The target was an N-acetyltransferase from Shewanella, or possibly one domain of it. Its binding site combined an exposed β-strand, the face of a neighboring helix and the N-terminal segment. The binder was a nanobody, and both chains are numbered sequentially rather than by an antibody scheme.

Target: MSSIQTQSKPYLFITINDDQVDFTSTFVPDNLRGQGFAEKLVRYGLSWAKAANLEVKASCWYVQKFL

Starting nanobody: EVQLQASGGGLVQAGGSLRLSCAASGRLSLGVVSAWFRQAPGKEREFVTAINYILGSTSYTDSVKGRFTISRDNAKNTVYLEMNSLKPEDTAVYYCATTNLLGDGDYGGEDLYFYWGQGTQVTVSS

Here is the predicted structure of the unmutated complex.
Amino acid sequence: MSSIQTQSKPYLFITINDDQVDFTSTFVPDNLRGQGFAEKLVRYGLSWAKAANLEVKASCWYVQKFL
Amino acid sequence: EVQLQASGGGLVQAGGSLRLSCAASGRLSLGVVSAWFRQAPGKEREFVTAINYILGSTSYTDSVKGRFTISRDNAKNTVYLEMNSLKPEDTAVYYCATTNLLGDGDYGGEDLYFYWGQGTQVTVSS
């Protein structure tokens, strides 16, 4: 695993402060696009943030769709 | 702007224990995953352990399982490595690293980590 572009699984870029989380970008390997993997990861991250009582911010346009 | 300060290394006899600390300075948190890597002289740097703050999961390379424990104190912006039953083979410079990438994949790759500490030396004598 030498770079994020060659990862075999999706990643969600998150910035966390004490009471705020910002979902800043989403990475999906080319061979996995269109299969709902990014959606599952975003929904997991948002569910976690809600359970932790964090203020959610979505700089990533993709994540904004779920708010 | 994130700077990581690793400390707590030293010289210890085989069978002994050490606790390493890695404190993040500045405004930013330790990210979503914190990890320890180590590099012995003449060897490539290798993954030791990681803790995923969001998933609540930990992982360890096989050679340290049962002996090392990673933990994280978010209030202090510090990650720890408790090392027990130390062996001469654990002699290395230990580096802490953090990333803001959330995924359910393997965090053993060095290129996943955005911020690195300068390292702390651990020397285990026989």
């Amino acid at each position: 695993m030498s770079s994020i572009q060659t990862q075999s699984k999706p990643y969600l870029f998150i910035t966390i402060n004490d009471d705020q989380v910002d979902f800043t970008s989403t990475f999906v390997p080319d061979n996995l696009r269109g299969q709902g993997f990014a959606e599952k990861l975003v929904r997991y991250g948002l569910s976690w943030a809600k359970a932790a009582n964090l203020e959610v911010k979505a700089s990533c346009w993709y994540v904004q769709k779920f708010l | 702007e994130v700077q990581l300060q690793a400390s707590g290394g030293g010289l210890v006899q085989a069978g002994g224990s050490l606790r390493l600390s890695c404190a993040a300075s500045g405004r930013l948190s330790l990210g979503v995953v914190s990890a320890w890597f180590r590099q012995a002289p003449g060897k490539e740097r290798e993954f030791v352990t990681a803790i995923n703050y969001i998933l609540g999961s930990t992982s360890y390379t096989d050679s340290v399982k049962g002996r090392f424990t990673i933990s994280r104190d978010n209030a202090k912006n510090t990650v720890y490595l408790e090392m027990n039953s130390l062996k001469p083979e654990d002699t290395a410079v230990y580096y802490c690293a953090t990333t803001n990438l959330l995924g359910d994949g393997d965090y053993g790759g060095e290129d996943l980590y955005f911020y690195w500490g300068q390292g702390t030396q651990v020397t285990v004598s026989s």

Every structure and change in binding described here was predicted by a model, not measured.

In the starting complex, the binder's CDR3 lay along the target strand, with N100 and L102 forming backbone hydrogen bonds to target I14 and L12. In CDR2, Y53, I54 and L55 met a helical patch made by target Y44 and W48, while S29 in CDR1 hydrogen-bonded to the backbone of target I16. All mutations were in the binder, and each mutant was compared with its parent, the leading design at that point.

## Mutant 1

V33→I/L55→Y/Y107→G made a poorer predicted binder, which could not be placed reliably on the target. In the parent, L55 rested against target Y44, Y107 grazed target Y11, and V33 had no regular partner. Without a dependable structure, the loss could not be traced to any one mutation.

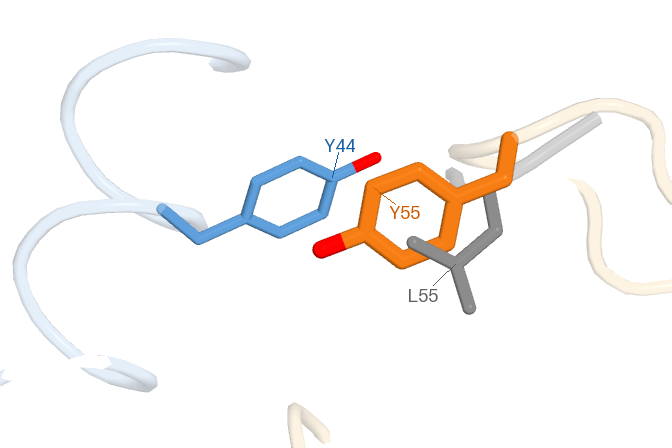
L55→Y near target Y44, with the mutant overlaid on the parent's pose; in close-ups the old side chain is gray, the new one orange and target residues blue. These views use one predicted model apiece and draw its polar contacts as dashes; a bond that most other predictions lack is treated as absent in the text.

## Mutant 2

With S29→I/L101→F, computed binding went down and the binding mode became uncertain. Isoleucine lacks a hydroxyl that could have supported the bond from S29 to target I16. Phenylalanine may also have been too bulky where L101 fitted against target Y11 and F13.

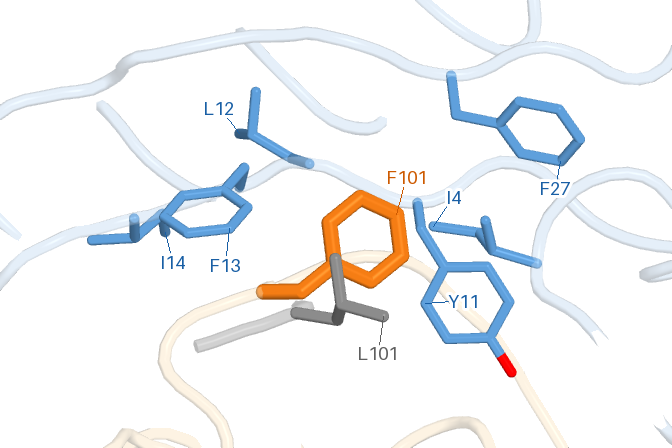
L101→F overlaid on the parent's pose, near target Y11, L12, F13 and I14.

## Mutant 3

L30→R/L102→F improved the modelled interface and became the parent. In CDR3, F102 kept the backbone bond to target L12 and the contacts with L12 and I14, while extending to L41 and Y44 on the helix. The larger ring plausibly filled hydrophobic space between strand and helix, although the two mutations were not separated. R30 brushed target I16, where L30 had lacked a partner. Binder N100 gained a hydrogen bond to the target I14 backbone, and S29 lost its bond to target I16.

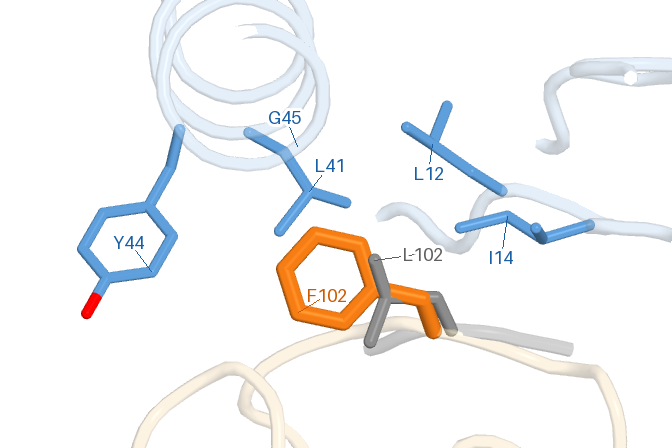
L102→F among target L12, I14, L41, Y44 and G45.

## Mutant 4

R30→I/F102→L underperformed badly in silico, and the model found no trustworthy arrangement of the complex. The mutations removed both the ring that bridged target L12 and Y44 and the arginine beside target I16. This agreed with the previous result but again left their contributions entangled.

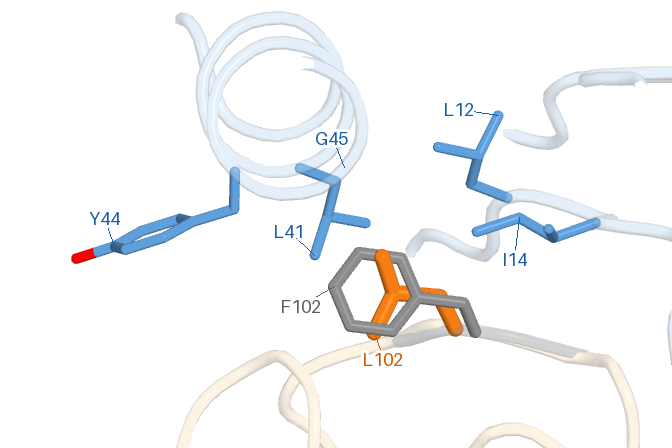
F102→L beside target L12, I14, L41 and Y44.

## Mutant 5

Computed binding fell steeply with R30→L/L55→N/Y107→G, and the docking was unreliable. In the parent, these residues met target I16, Y44 and Y11, respectively. Polar asparagine offers less surface to an aromatic ring than leucine does, and glycine has no side chain, so the losses may have accumulated even with F102 intact.

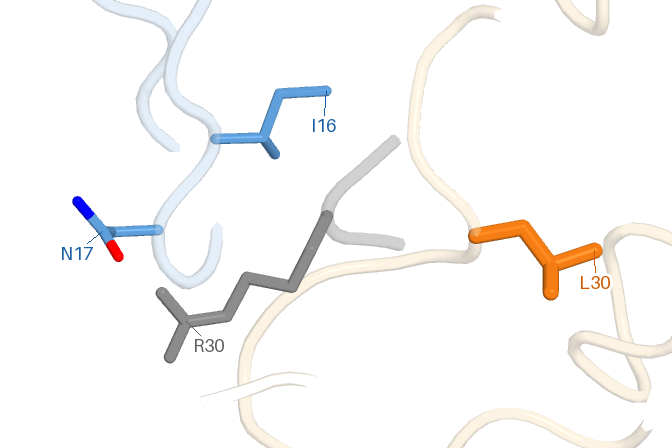
R30→L overlaid on the parent's pose, near target I16 and N17.

## Mutant 6

R30→K/I54→L/L112→N was a much poorer predicted binder, with no well-defined position on the target. R30 had skimmed target I16, I54 had lain against target Y44 and W48, and L112 had met target S3. The first two mutations preserved charge and hydrophobicity, respectively, but altered shape, and the third added polarity. The cause of the drop remained unclear.

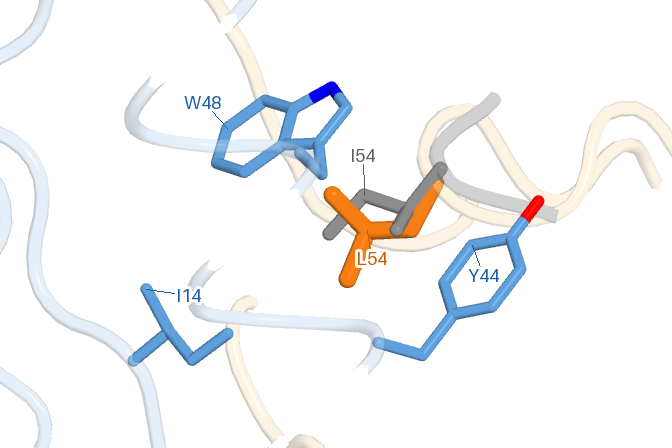
I54→L overlaid on the parent's pose, near target I14, Y44 and W48.

## Mutant 7

The modelled interface deteriorated sharply with V32→S/D104→N/F114→L, leaving the geometry in doubt. V32 had only grazed target I16, as D104 had target K9 and L41, whereas F114 lay against target F13. Losing that aromatic pairing was one possible explanation, though the other mutations could have contributed.

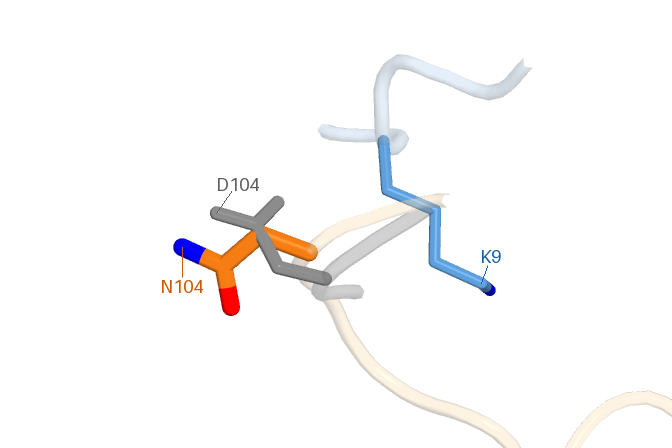
D104→N near target K9.

## Mutant 8

L28→G/G56→D/D106→G outperformed the parent in silico and replaced it. L28 had made no lasting contact, but the backbone of G28 hydrogen-bonded to target N17, and binder R27 settled against the same residue. Glycine's flexibility may have let CDR1 approach more closely. Position 56 stayed out of contact, while the light touches at position 106 shifted from target Q7 and Y11 to K9 and Y11.

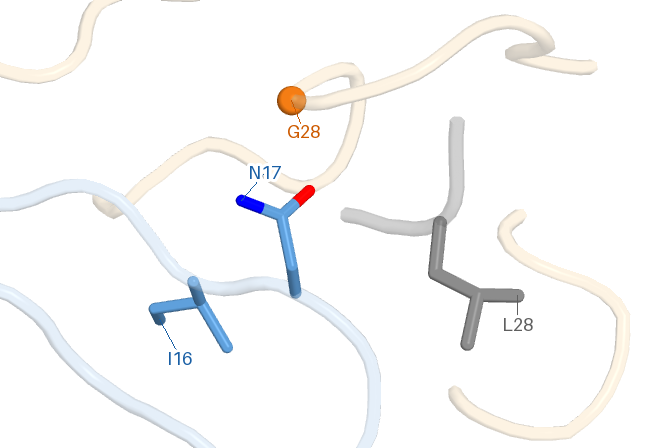
L28→G near target I16 and N17, with the parent overlaid on the mutant's pose.

## Mutant 9

L55→W/F102→I/D104→Y drove computed binding far down. I102 kept the strand contacts but no longer reached target L41 or Y44. W55 met target Y44 just as leucine had. Y104 gained contacts with target P10, F37 and L41, plus a hydrogen bond to the F37 backbone. These gains did not rescue the mutant, which suggested that the bridge at position 102 mattered more, or that the new aromatic residues fitted awkwardly.

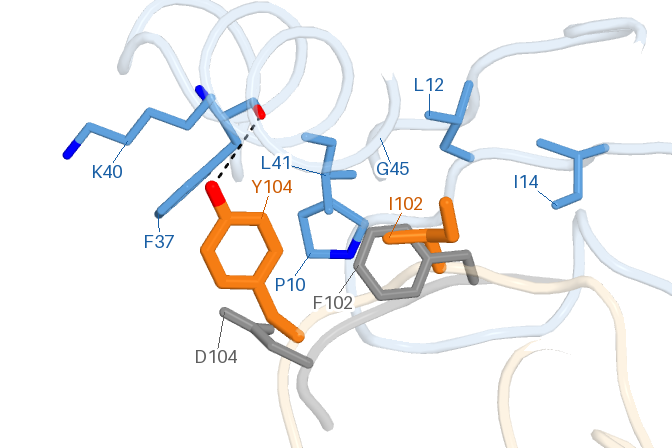
F102→I and D104→Y among target P10, L12, I14, F37, K40 and L41.

## Mutant 10

G103→L/D104→L/G108→D was a better predicted binder and was carried forward. In this part of CDR3, G103 and D104 had made only glancing contacts. L103 now lay against target K9 and Y11, and L104 nestled among target F37, K40, L41 and Y44. Leucine probably suited this surface of rings and aliphatic chains, including the hydrocarbon stems of the lysines, better than glycine or a charged aspartate. Position 108 remained out of contact, and binder L112 released target Y11.

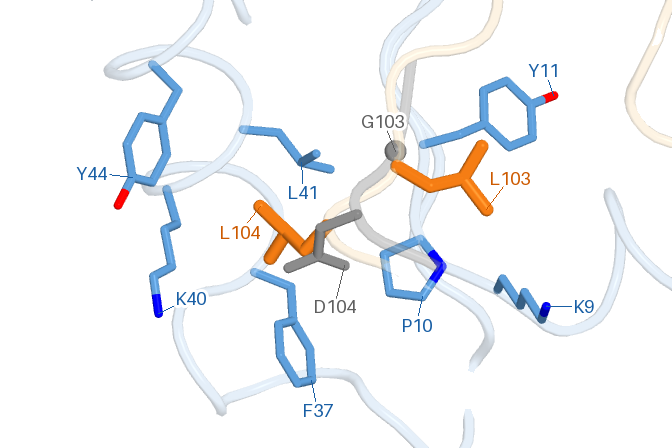
G103→L and D104→L against target K9, Y11, F37, K40, L41 and Y44.

## Mutant 11

With F102→M/L104→I, the modelled interface deteriorated greatly. M102 retained the backbone bond and still reached target L41 and Y44, but its side chain traded target L12 for I14. I104 kept target F37, K40 and L41 but lost Y44, as did binder I54. Both replacements were hydrophobic, so the result pointed to a need for particular shapes.

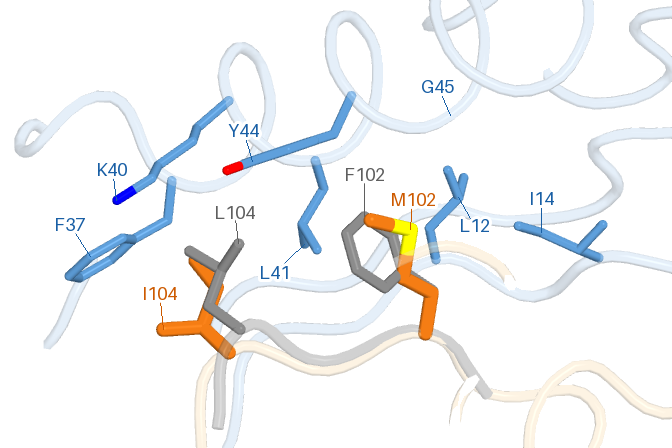
F102→M and L104→I among target L12, I14, F37, K40, L41 and Y44.

## Mutant 12

R30→H/L103→S/Y113→R underperformed in silico. H30 preserved the contact with target I16. S103 kept target Y11 and hydrogen-bonded to the target P10 backbone, but gave up K9. The previously unengaged position 113 took over target F13 from binder F114, and binder E110 formed a salt bridge with target K9. Meanwhile, binder N100 lost a hydrogen bond to target I14. The new polar interactions apparently did not repay what was displaced.

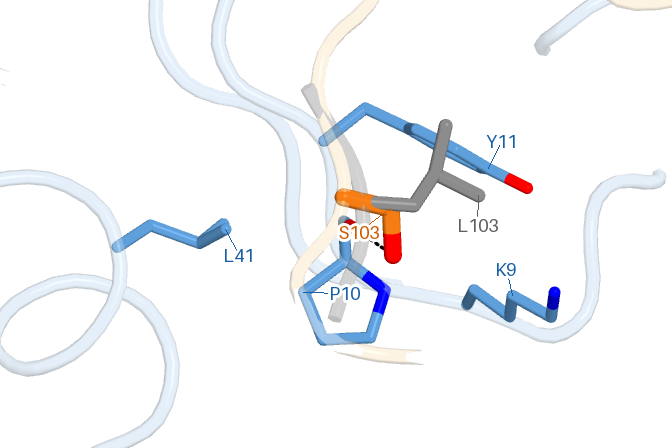
L103→S near target K9, P10, Y11 and L41.

## Mutant 13

Computed binding went down markedly with R27→S/L103→Y. The short S27 scarcely reached target N17, against which arginine had rested. Y103 kept leucine's contacts with target K9 and Y11 and added a hydrogen bond to K9, while binder Y53 gained a backbone bond to target W48. The weakened CDR1 contact may have mattered, but the contacts did not readily explain so large a drop.

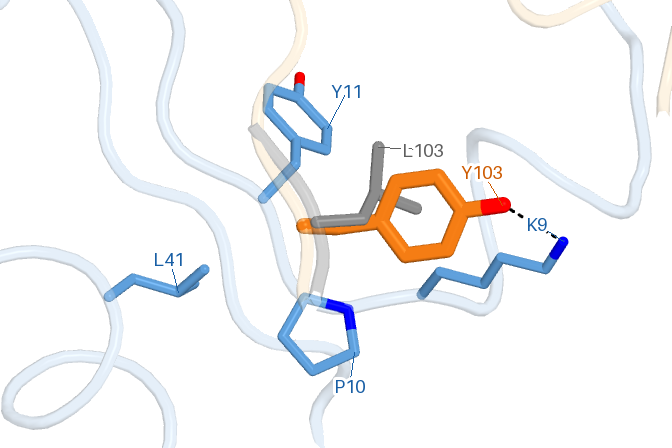
L103→Y near target K9, P10, Y11 and L41.

## Mutant 14

N100→R/L104→Y/F114→Y made a far poorer predicted binder. R100 kept the backbone pairing with target I14 and added contact with target T15, but lost asparagine's additional hydrogen bond to I14. Y104 retained target K40 and L41 while losing F37 and Y44, and Y114 left target M1 and F13 altogether. All three side chains had grown, yet each seemed to fit less well.

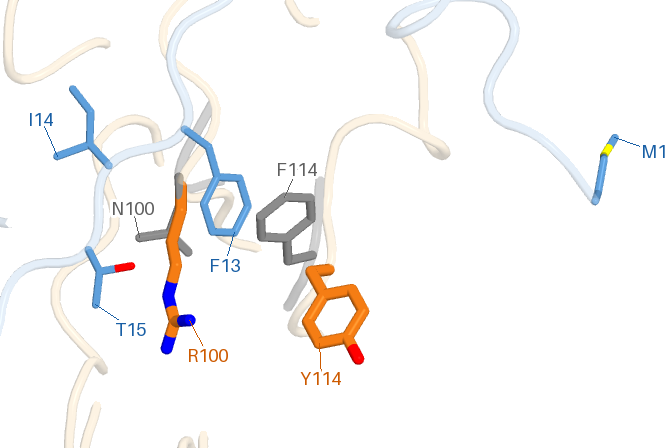
N100→R and F114→Y near target M1, F13, I14 and T15.

## Mutant 15

G31→L/L101→D/G106→R underperformed by a wide margin in silico and yielded no credible complex. L101 had lain among target T6, Y11 and F13, a largely aromatic setting where a carboxylate would probably be costly to bury. G31 had skirted target I16, and the G106 backbone had bonded to target K9. Replacing these glycines could have crowded the interface or restricted the loops.

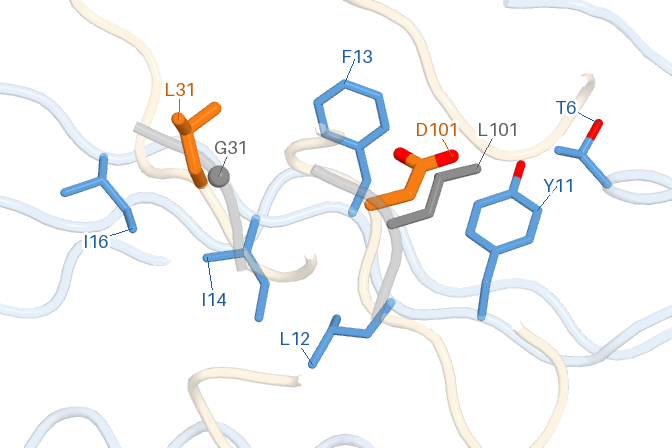
L101→D and G31→L overlaid on the parent's pose, near target T6, Y11, F13 and I16.

## Mutant 16

The modelled interface deteriorated with R30→L/N100→H/L112→Q. H100 preserved asparagine's hydrogen bonds to target I14 and its contact with target F13, and position 112 still touched the target's N-terminal segment only lightly. The clearest loss was at position 30, where leucine failed to engage target I16. Arginine's longer reach may therefore have been useful.

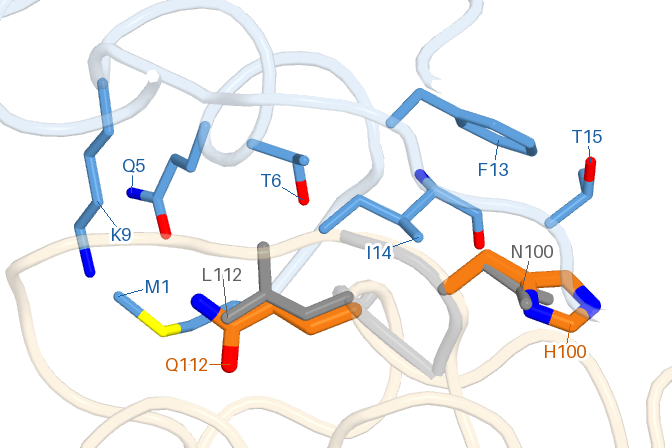
N100→H and L112→Q near target Q5, T6, K9, F13 and I14.

## Mutant 17

For V33→I/F102→L/G106→D, computed binding went down. Position 33 stayed out of contact, and D106 kept the backbone bond to target K9. L102 held target L12 and L41 and picked up I14, but fell short of Y44, which binder I54 also lost. Reduced coverage of that tyrosine was the most visible explanation.

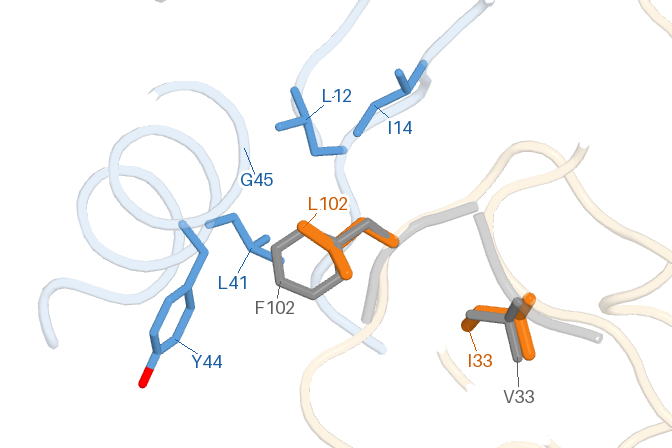
F102→L, near target L12, I14, L41 and Y44, shown with V33→I.

## Mutant 18

I54→V/L55→M left computed binding essentially unchanged, and the parent was retained. V54 still met target Y44 and W48, and M55 still met Y44. This CDR2 patch appeared to tolerate modest changes in hydrophobic side chains.

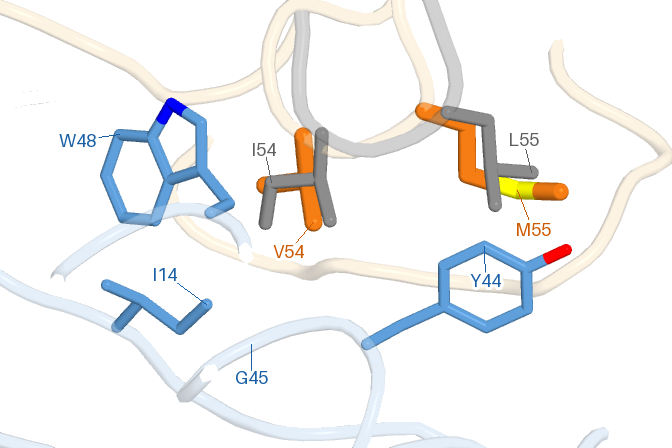
I54→V and L55→M near target I14, Y44, G45 and W48.

## Mutant 19

I54→L/L55→E/F102→I was a poorer predicted binder. L54 retained target Y44 and W48, and E55 kept its contact with Y44 while adding a hydrogen bond to it. I102 held target L12 and Y44 but lost L41. Nearby, binder L103 lost target K9 and binder L104 lost target Y44, suggesting that the change at position 102 had unsettled its CDR3 neighbors.

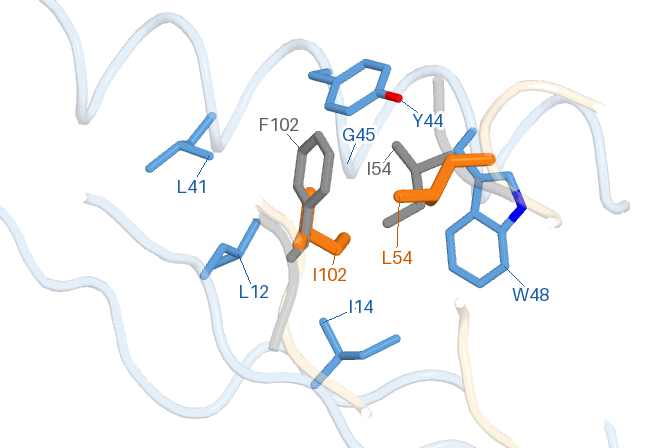
F102→I and I54→L among target L12, I14, L41, Y44 and W48.

## The final design

Mutant 10 was the best design overall, a far better predicted binder than the starting nanobody, with a confidently modelled interface. It carried L28→G/L30→R/G56→D/L102→F/G103→L/D104→L/D106→G/G108→D.

Final nanobody: EVQLQASGGGLVQAGGSLRLSCAASGRGSRGVVSAWFRQAPGKEREFVTAINYILDSTSYTDSVKGRFTISRDNAKNTVYLEMNSLKPEDTAVYYCATTNLFLLGGYDGEDLYFYWGQGTQVTVSS

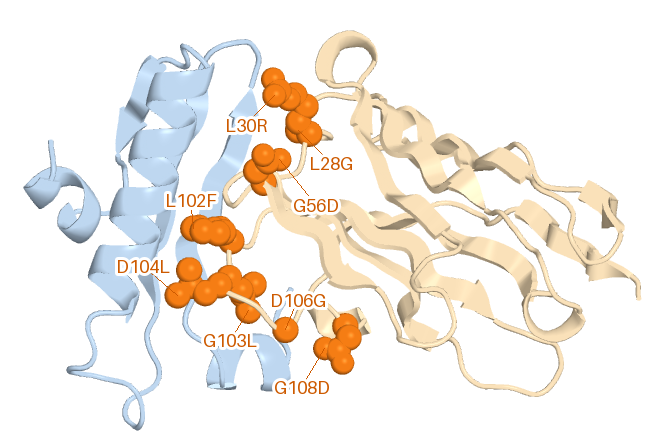
The final complex, with the target pale blue, the binder pale orange and side chains that differed from the start as orange spheres.

The predictions favored a CDR3 that paired with the target strand and carried well-fitted hydrophobic side chains onto the surrounding surface. Binder N100 and F102 supplied the hydrogen bonds to target I14 and L12. Of the residues tried at position 102, only phenylalanine spanned target L12, L41 and Y44 together. Leucines were favored at 101 against target Y11 and F13, at 103 against target K9 and Y11, and at 104 against target F37, K40, L41 and Y44. Binder F114 covered target F13 from outside this core.

At the edges, the predictions favored long arginines at binder positions 27 and 30, beside target N17 and I16, and glycines at 28 and 106. Medium-sized hydrophobic residues served at 54 and 55, over target Y44 and W48.

Changes to avoid included replacing F102, putting charge at 101, and substituting tyrosine for the leucines at 103 or 104. New hydrogen bonds or salt bridges did not by themselves ensure better computed binding. Because every mutant combined several mutations, these preferences remained inferences about individual positions.